The target is a glycosyl hydrolase of family 43.

Target sequence: MKAYLFLSALAWLLMANVVANAQSAVDYATLRIRDPFILADKKTKTYYVAVNNNPSFRLYSSKDLKNWKDEGNCFRADADFWGKKDFWAPDLIEYKGKYYIWATFSGTDGKRGTSILVADKPTGPYKPLVNQSTTPADWMALDGTLYIDKKNKPWMLYCHEWLQVGDGKIVAQQLSDDLKKTVGEPKVLFTASEGPWVGPINKENGYITDAPFIYKAKNGEMLMLWSSFSKNGKYAIGVARSASGNHLGPWTQDELPLNDDDGGHAMIFKDFDGNLKISYHAPNSKAERAVIYSLKDERGRLSIIK

Starting minibinder: MTLDEMLDGIDSDDESVDDGEYAAVVKLVIENYDALYEEFDDQTLSRAIIRAIIRLSRRPSPENSELAKQLIELLKK

Folding the sequences together gives this model.
């Protein structure tokens, strides 16, 4: 009787540990994520992705891009945070030894803006760098992200929303080196309707811009991934090119999007083996999943390898 | 019709649903927007509304244009 109780207790302890470990790790393909932005953090040799979980962001981590551990909430808005809803598109970025989440929020006036959160570790806890939008307060603006120019100056790339301007815009705004203030005026880089593959959302020629992301191609050309709706009504990833290598342009648009799977909101990273990857979600529906594919760069021509 | 069925209805790409049936679901979404907003995360609802706007705009009529305008106003809330 005592031997059976001892063995039963040990079996319970082992089973509880196995169940706990299994429940804390998930296959990436099973996660329902929009706007997935992967940080390949060399310092921790770990991949991270932040996911909206209003009024929080939830964090997942992985060693292999396949099995992901739920790290819990890495940011939770308190009552005095200006953002009240629309916790969207968290971009997790390392900059000057600190970790930042660049994300969209809406205030009580219903206007979307980008704010920057900061932490000492990729797992957080994150807190507002400044408790206000970094994008103009009277704009509807989203998908703000970091670009570092050739002079090591930080810029915010973001979208001035079609809901306010009709023909959505990709915008660049220089920031102070500490990311706390804007420097100079915002600069429009291009509009959604300049994309030859892009269709309008409605009859009044509403055109969406989403998810600007600059990639320096192997041939030295500067590319920007961005997302919109194609003329057939599917979500897609466009490619813009700056032949000058200047992030302010001029920008020209590729004739066709990169993909045909109703997916978008893409970013490019290298895995820890040096392989080029693209992250985005597909399809752009309730069935959405985060995807990571190999990306081929053939002299500035990108192709997704599924 | 449940809130989940309303959302799935406007998010559907099923072209066999006739324009009158689709418009009726859109009207229910507009009428029940506050309940839908409480039930679903805002990103899921916003995406489905954008798809509805696109579908209505590809099948133009005075009714579809008016519904699309009402949906756009909901996205600004």
């Amino acid at each position: 009787m005592k031997a059976y109780l001892f063995l039963s207790a040990l079996a319970w302890l082992l089973m509880a540990n196995v169940v706990a470990n299994a429940q804390s790790a998930v296959d990436y393909a099973t996660l329902r994520i929009r706007d997935p932005f992967i940080l390949a953090d060399k310092k921790t040799k770990t991949y991270y992705v932040a996911v909206n979980n209003n009024p929080s962001f939830r964090l997942y981590s992985s060693k292999d891009l396949k099995n992901w551990k739920d790290e819990g909430n890495c940011f939770r808005a308190d009552a005095d945070f200006w953002g009240k809803k629309d916790f969207w598109a968290p971009d997790l970025i390392e900059y000057k030894g600190k970790y930042y989440i660049w994300a969209t929020f809406s205030g009580t006036d219903g206007k979307r803006g980008t704010s920057i959160l900061v932490a000492d570790k990729p797992t957080g806890p994150y807190k507002p760098l400044v408790n206000q939008s970094t994008t103009p307060a009277d704009w509807m603006a989203l998908d703000g992200t970091l670009y570092i120019d050739k002079k090591n100056k930080p810029w915010m790339l973001y979208c001035h929303e079609w809901l306010q301007v009709g023909d959505g815009k990709i915008v660049a705004q220089q920031l102070s080196d500490d990311l706390k203030k804007t420097v100079g005026e915002p600069k429009v880089l291009f509009t959604a309707s300049e994309g030859p593959w892009v269709g309008p959302i409605n009859k009044e020629n509403g055109y969406i811009t989403d998810a600007p992301f600059i990639y320096k191609a192997k041939n030295g050309e500067m590319l920007m991934l961005w997302s919109s709706f194609s003329k057939n009504g599917k979500y897609a990833i466009g490619v813009a090119r700056s032949a000058s290598g200047n992030h302010l342009g001029p920008w020209t648009q590729d004739e066709l999007p990169l993909n045909d799977d109703d997916g978008g909101h893409a970013m490019i990273f290298k895995d820890f083996d040096g392989n080029l990857k693209i992250s985005y979600h597909a399809p752009n529906s309730k069935a959405e999943r985060a995807v990571i594919y190999s990306l081929k760069d053939e002299r500035g021509r990108l192709s997704i390898i599924k | 019709m449940t809130l989940d069925e309303m959302l799935d209805g406007i998010d559907s790409d099923d072209e066999s649903v006739d324009d009158g049936e689709y418009a009726a679901v859109v009207k229910l979404v507009i009428e029940n927007y506050d309940a839908l907003y409480e039930e679903f995360d805002d990103q899921t609802l916003s995406r489905a509304i954008i798809r509805a706007i696109i579908r209505l705009s590809r099948r133009p009529s005075p009714e579809n244009s008016e519904l699309a305008k009402q949906l756009i106003e909901l996205l600004k809330k």

All structures and binding changes here are a computer model's predictions, not laboratory observations.

## Round 1: I54L

We begin with I54L, in the binder's third helix, and get a poorer predicted binder. Isoleucine and leucine both rest against the target's Ile201 and Phe229, so the contacts don't explain the loss; perhaps isoleucine's branching fits this hydrophobic patch better. The starting design remains the reference, our best design so far.

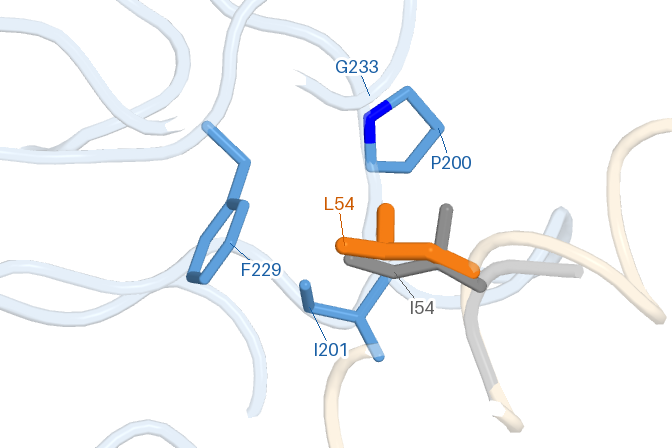
I54L, with the old side chain gray, the new one orange, and target residues, including Ile201 and Phe229, blue. These views use one predicted model apiece and draw its polar contacts as dashes; a bond that most other predictions lack is treated as absent in the text.

## Round 2: K76A

K76A, in the fourth helix, is expected to hurt. Lysine lies against the target's Leu163, whereas alanine only grazes that residue and Met140. Lysine's long hydrocarbon stem probably offers packing that a methyl group cannot, and it stays.

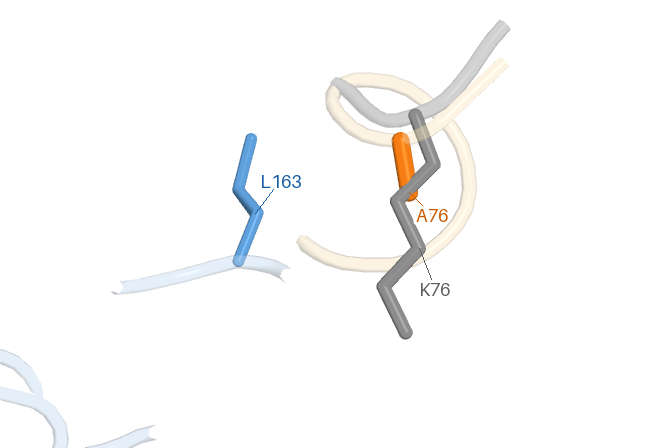
K76A beside the target's Leu163.

## Round 3: I72L

With I72L, a turn earlier in that helix, the design is predicted to bind more tightly. Both side chains meet the target's Trp162, but leucine may suit the ring better, and it generally favors helices. Elsewhere, binder Ile53 gains contact with target Asn202, while binder Ser46 leaves target Trp88. This variant becomes the reference.

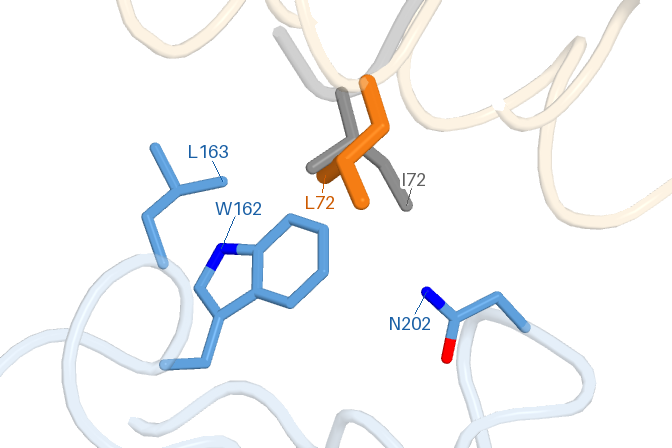
I72L with the target's Trp162, Leu163 and Asn202.

## Round 4: Q43W

Q43W, early in the third helix, is predicted to be neutral. Tryptophan keeps glutamine's packing against the target's Arg34 and Trp88 and reaches Glu288, but gives up the hydrogen bond to Asp35. The binder's neighboring Asp42 and Thr44 also lose some packing. Gains and losses may cancel, and we keep glutamine.

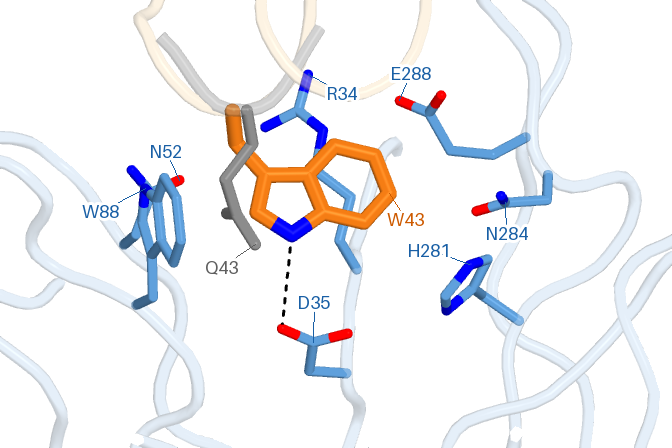
Q43W among the target's Arg34, Asp35, Trp88 and Glu288.

## Round 5: D8E

In the first helix, D8E is predicted to destabilize the complex. Either acid forms a salt bridge with the target's Lys286, but after the swap binder Thr44 no longer touches that lysine. The longer glutamate may hold it in a less useful position. The reference stands.

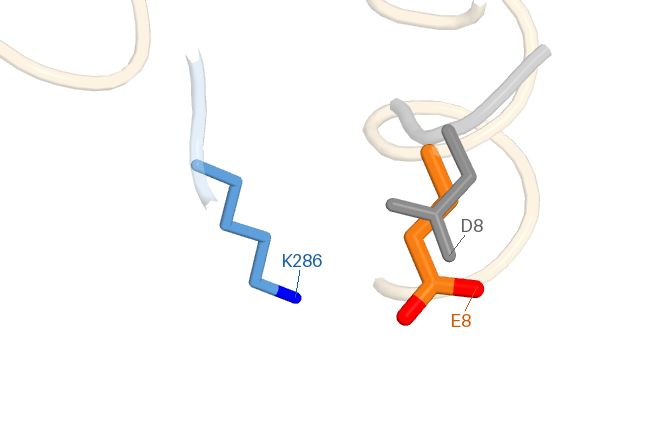
D8E beside the target's Lys286.

## Round 6: D42S

D42S, at the start of the third helix, gives a better predicted binder. Aspartate hydrogen-bonds to the target's Trp88 and the backbone of Asp86, but brings its negative charge close to Asp86's own. Serine bonds to both residues without that charge, so relief of repulsion is the likely benefit. Binder Ser46 also regains target Trp88, while binder Thr44 loses its hydrogen bond to target Arg32. The reference now carries D42S/I72L.

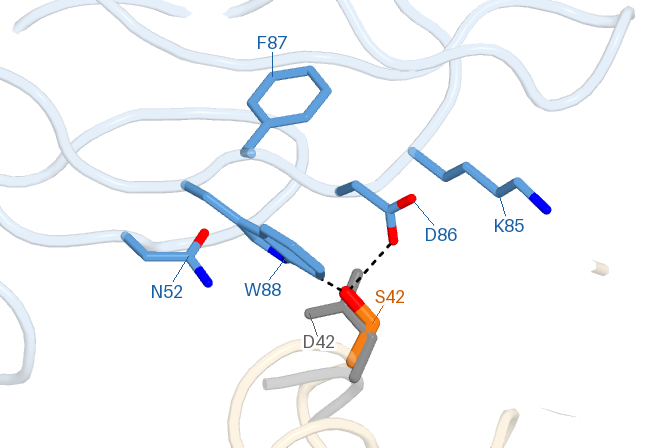
D42S near the target's Asp86 and Trp88.

## Round 7: Y37R

Y37R, in the second helix, leaves predicted binding about the same. Tyrosine only brushes the target's Lys85 and Asp86, and arginine puts a positive charge near that lysine. Water may screen the repulsion at such a loose contact. We don't carry the swap forward.

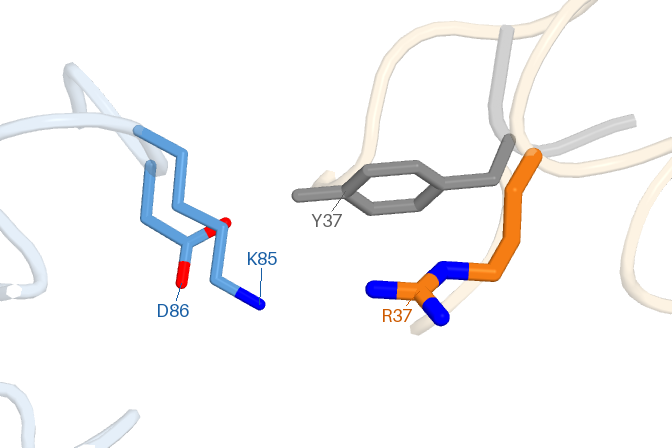
Y37R near the target's Lys85 and Asp86.

## Round 8: S57N

Late in the third helix, S57N is expected neither to help nor to hurt. Asparagine sits against the target's Asn202, as serine does, and adds a hydrogen bond to the backbone of Lys203. Binder Pro60 loses contact with that same lysine, possibly offsetting the gain. Serine stays.

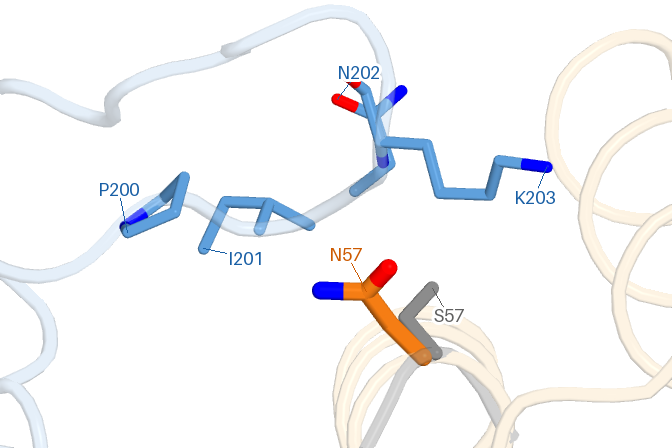
S57N alongside the target's Asn202 and Lys203.

## Round 9: R51Y

R51Y, midway along the third helix, is predicted to be neutral. Arginine makes a salt bridge with the target's Asp262 and a hydrogen bond to the backbone of Asn284, but sits near the positive Lys234. Tyrosine avoids that repulsion, hydrogen-bonds to Asp262 and leans on Phe229. It looks like an even trade, and the reference is unchanged.

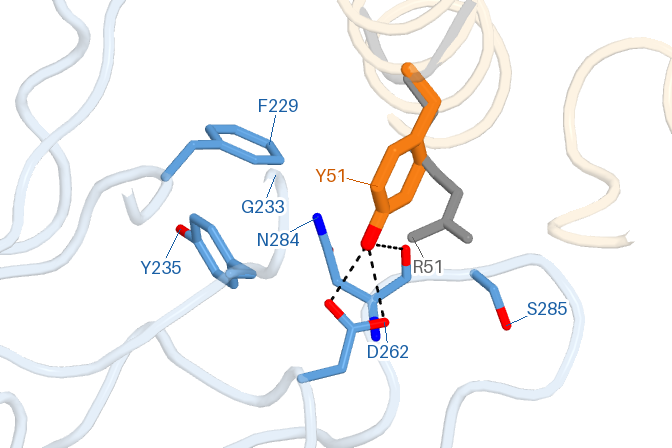
R51Y with the target's Phe229, Asp262 and Asn284.

## Round 10: D8E

D8E returns, now with D42S in place, and predicted binding hardly changes. Glutamate touches the target's Lys286 without aspartate's salt bridge, and binder Asp4 loses its bridge too, while binder Tyr37 settles against target Lys85. These contacts don't explain why the swap is tolerated this time. We keep aspartate.

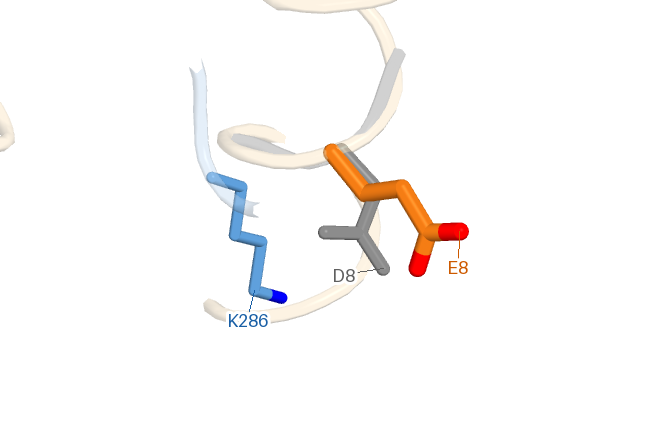
D8E and the target's Lys286.

## Round 11: Y37F

Y37F yields a comparable predicted binder. Without the hydroxyl, this second-helix residue still skims the target's Lys85 but no longer Asp86. Such faint contacts probably contribute little, and tyrosine remains.

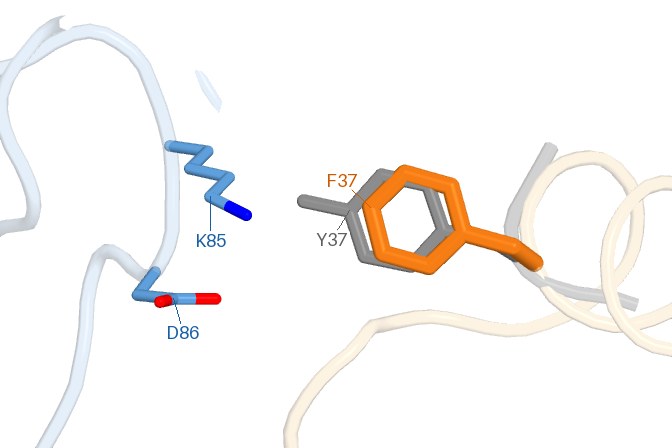
Y37F beside the target's Lys85 and Asp86.

## Round 12: Q43L

Back in the third helix, Q43L is expected to make little difference. Leucine cannot hydrogen-bond to the target's Asp35, but it preserves the packing against Arg34 and Trp88. As with tryptophan, the bond appears dispensable. The reference holds.

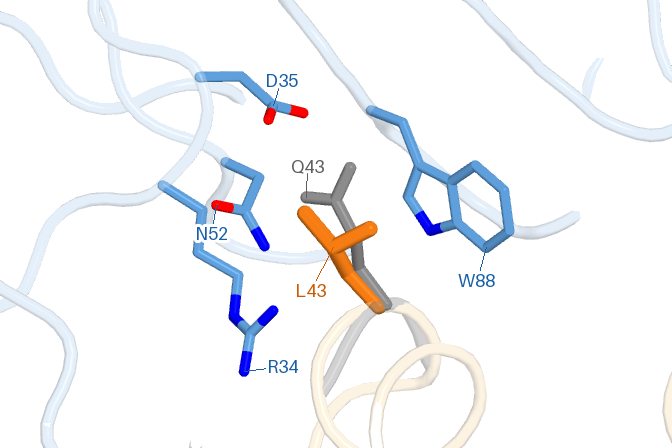
Q43L among the target's Arg34, Asp35, Asn52 and Trp88.

## Round 13: R51Q

The R51Q variant is predicted to bind about as tightly as the reference. Glutamine keeps the hydrogen bond to the backbone of target Asn284, shedding both the attraction to Asp262 and the repulsion from Lys234. Those changes may balance, though contacts shift elsewhere too, including a new salt bridge from binder Arg47 to target Glu288. The swap is set aside.

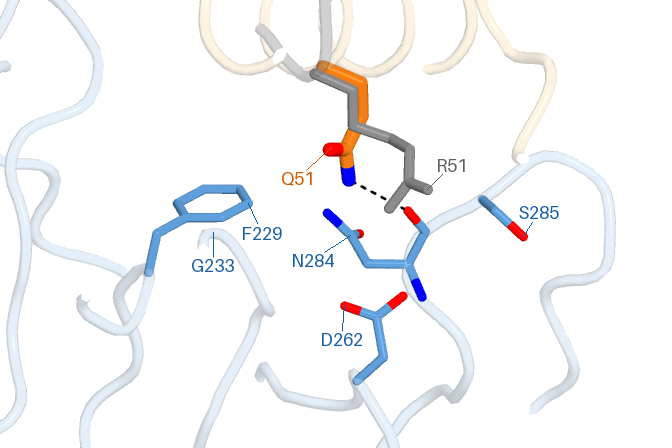
R51Q near the target's Asp262 and Asn284.

## Round 14: Q43Y

Q43Y is predicted to leave the complex about as stable as before. Tyrosine retains glutamine's contacts with the target's Arg34 and Trp88 and its hydrogen bond to Asp35. The binder's Thr44 and Arg47 gain polar contacts too, so extra contacts need not mean better predicted binding. Glutamine stays.

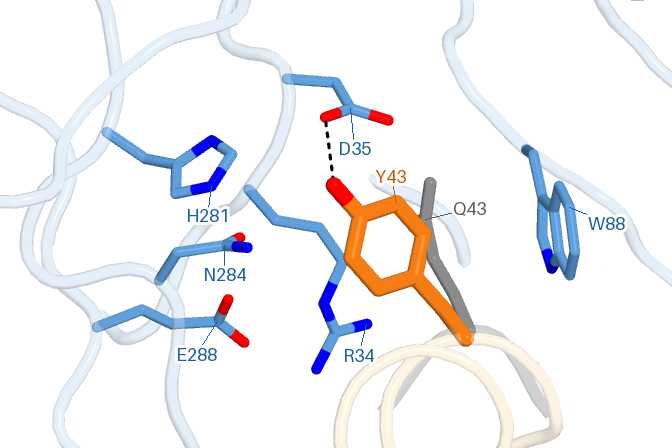
Q43Y with the target's Arg34, Asp35 and Trp88.

## Round 15: R47Y

R47Y, in the third helix, is predicted to be beneficial. Arginine lies against the target's Asn284 and Arg34, itself positively charged. Tyrosine keeps the Arg34 contact, extends its packing to Ile208, Asp210, Phe229 and Tyr235, and hydrogen-bonds to Asp210. A neutral ring with a polar tip plausibly suits this mix of hydrophobic and charged groups. Elsewhere, binder Asp41 meets target Asn52, and binder Pro60 leaves target Lys203. We keep the swap.

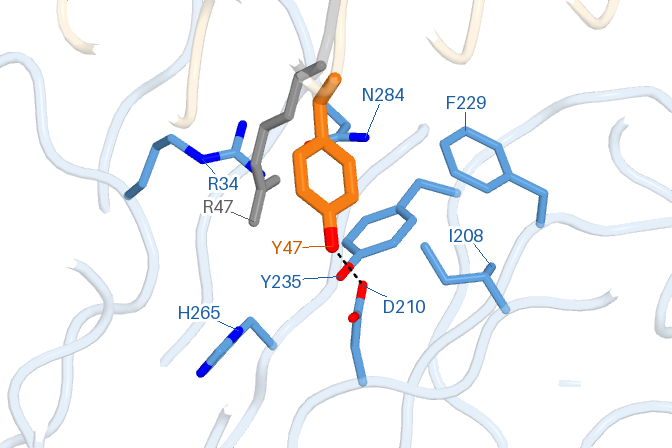
R47Y among the target's Arg34, Ile208, Asp210, Phe229 and Tyr235.

## What the target wants

The best design overall carries D42S/R47Y/I72L and is a far better predicted binder than the start, with a confidently modelled interface.

Final sequence: MTLDEMLDGIDSDDESVDDGEYAAVVKLVIENYDALYEEFDSQTLSYAIIRAIIRLSRRPSPENSELAKQLLELLKK

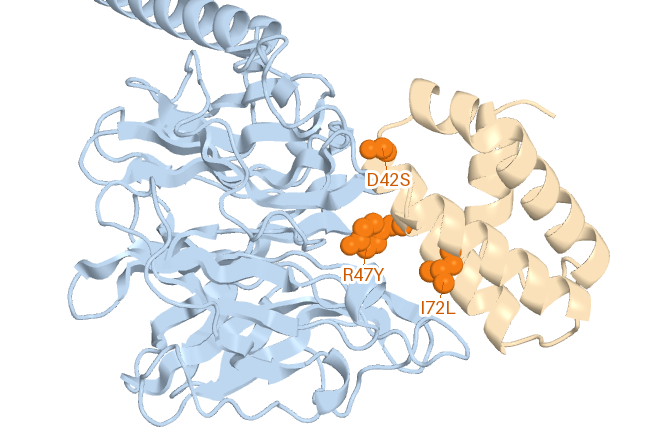
The final complex, with the target pale blue, the binder pale orange and the D42S/R47Y/I72L side chains as orange spheres.

The binder's third helix carries most of the interface. There, the predictions favor a small, uncharged hydrogen-bonding residue at 42, facing the target's Asp86 and Trp88, and tyrosine at 47, reaching Asp210 and its hydrophobic neighbors. The binder's Ile50 and Ile54 cover the target's Ile201 and Phe229.

On the other helices, the predictions favor leucine at 72 against target Trp162, lysine over alanine at 76, and aspartate at 8 beside target Lys286, where glutamate is at best neutral. Binder positions 37, 43, 51 and 57 tolerate the swaps tried without improving.

The predictions argue against an acid facing the target's Asp86, and against assuming that leucine and isoleucine are interchangeable: position 54 prefers isoleucine, while position 72 prefers leucine.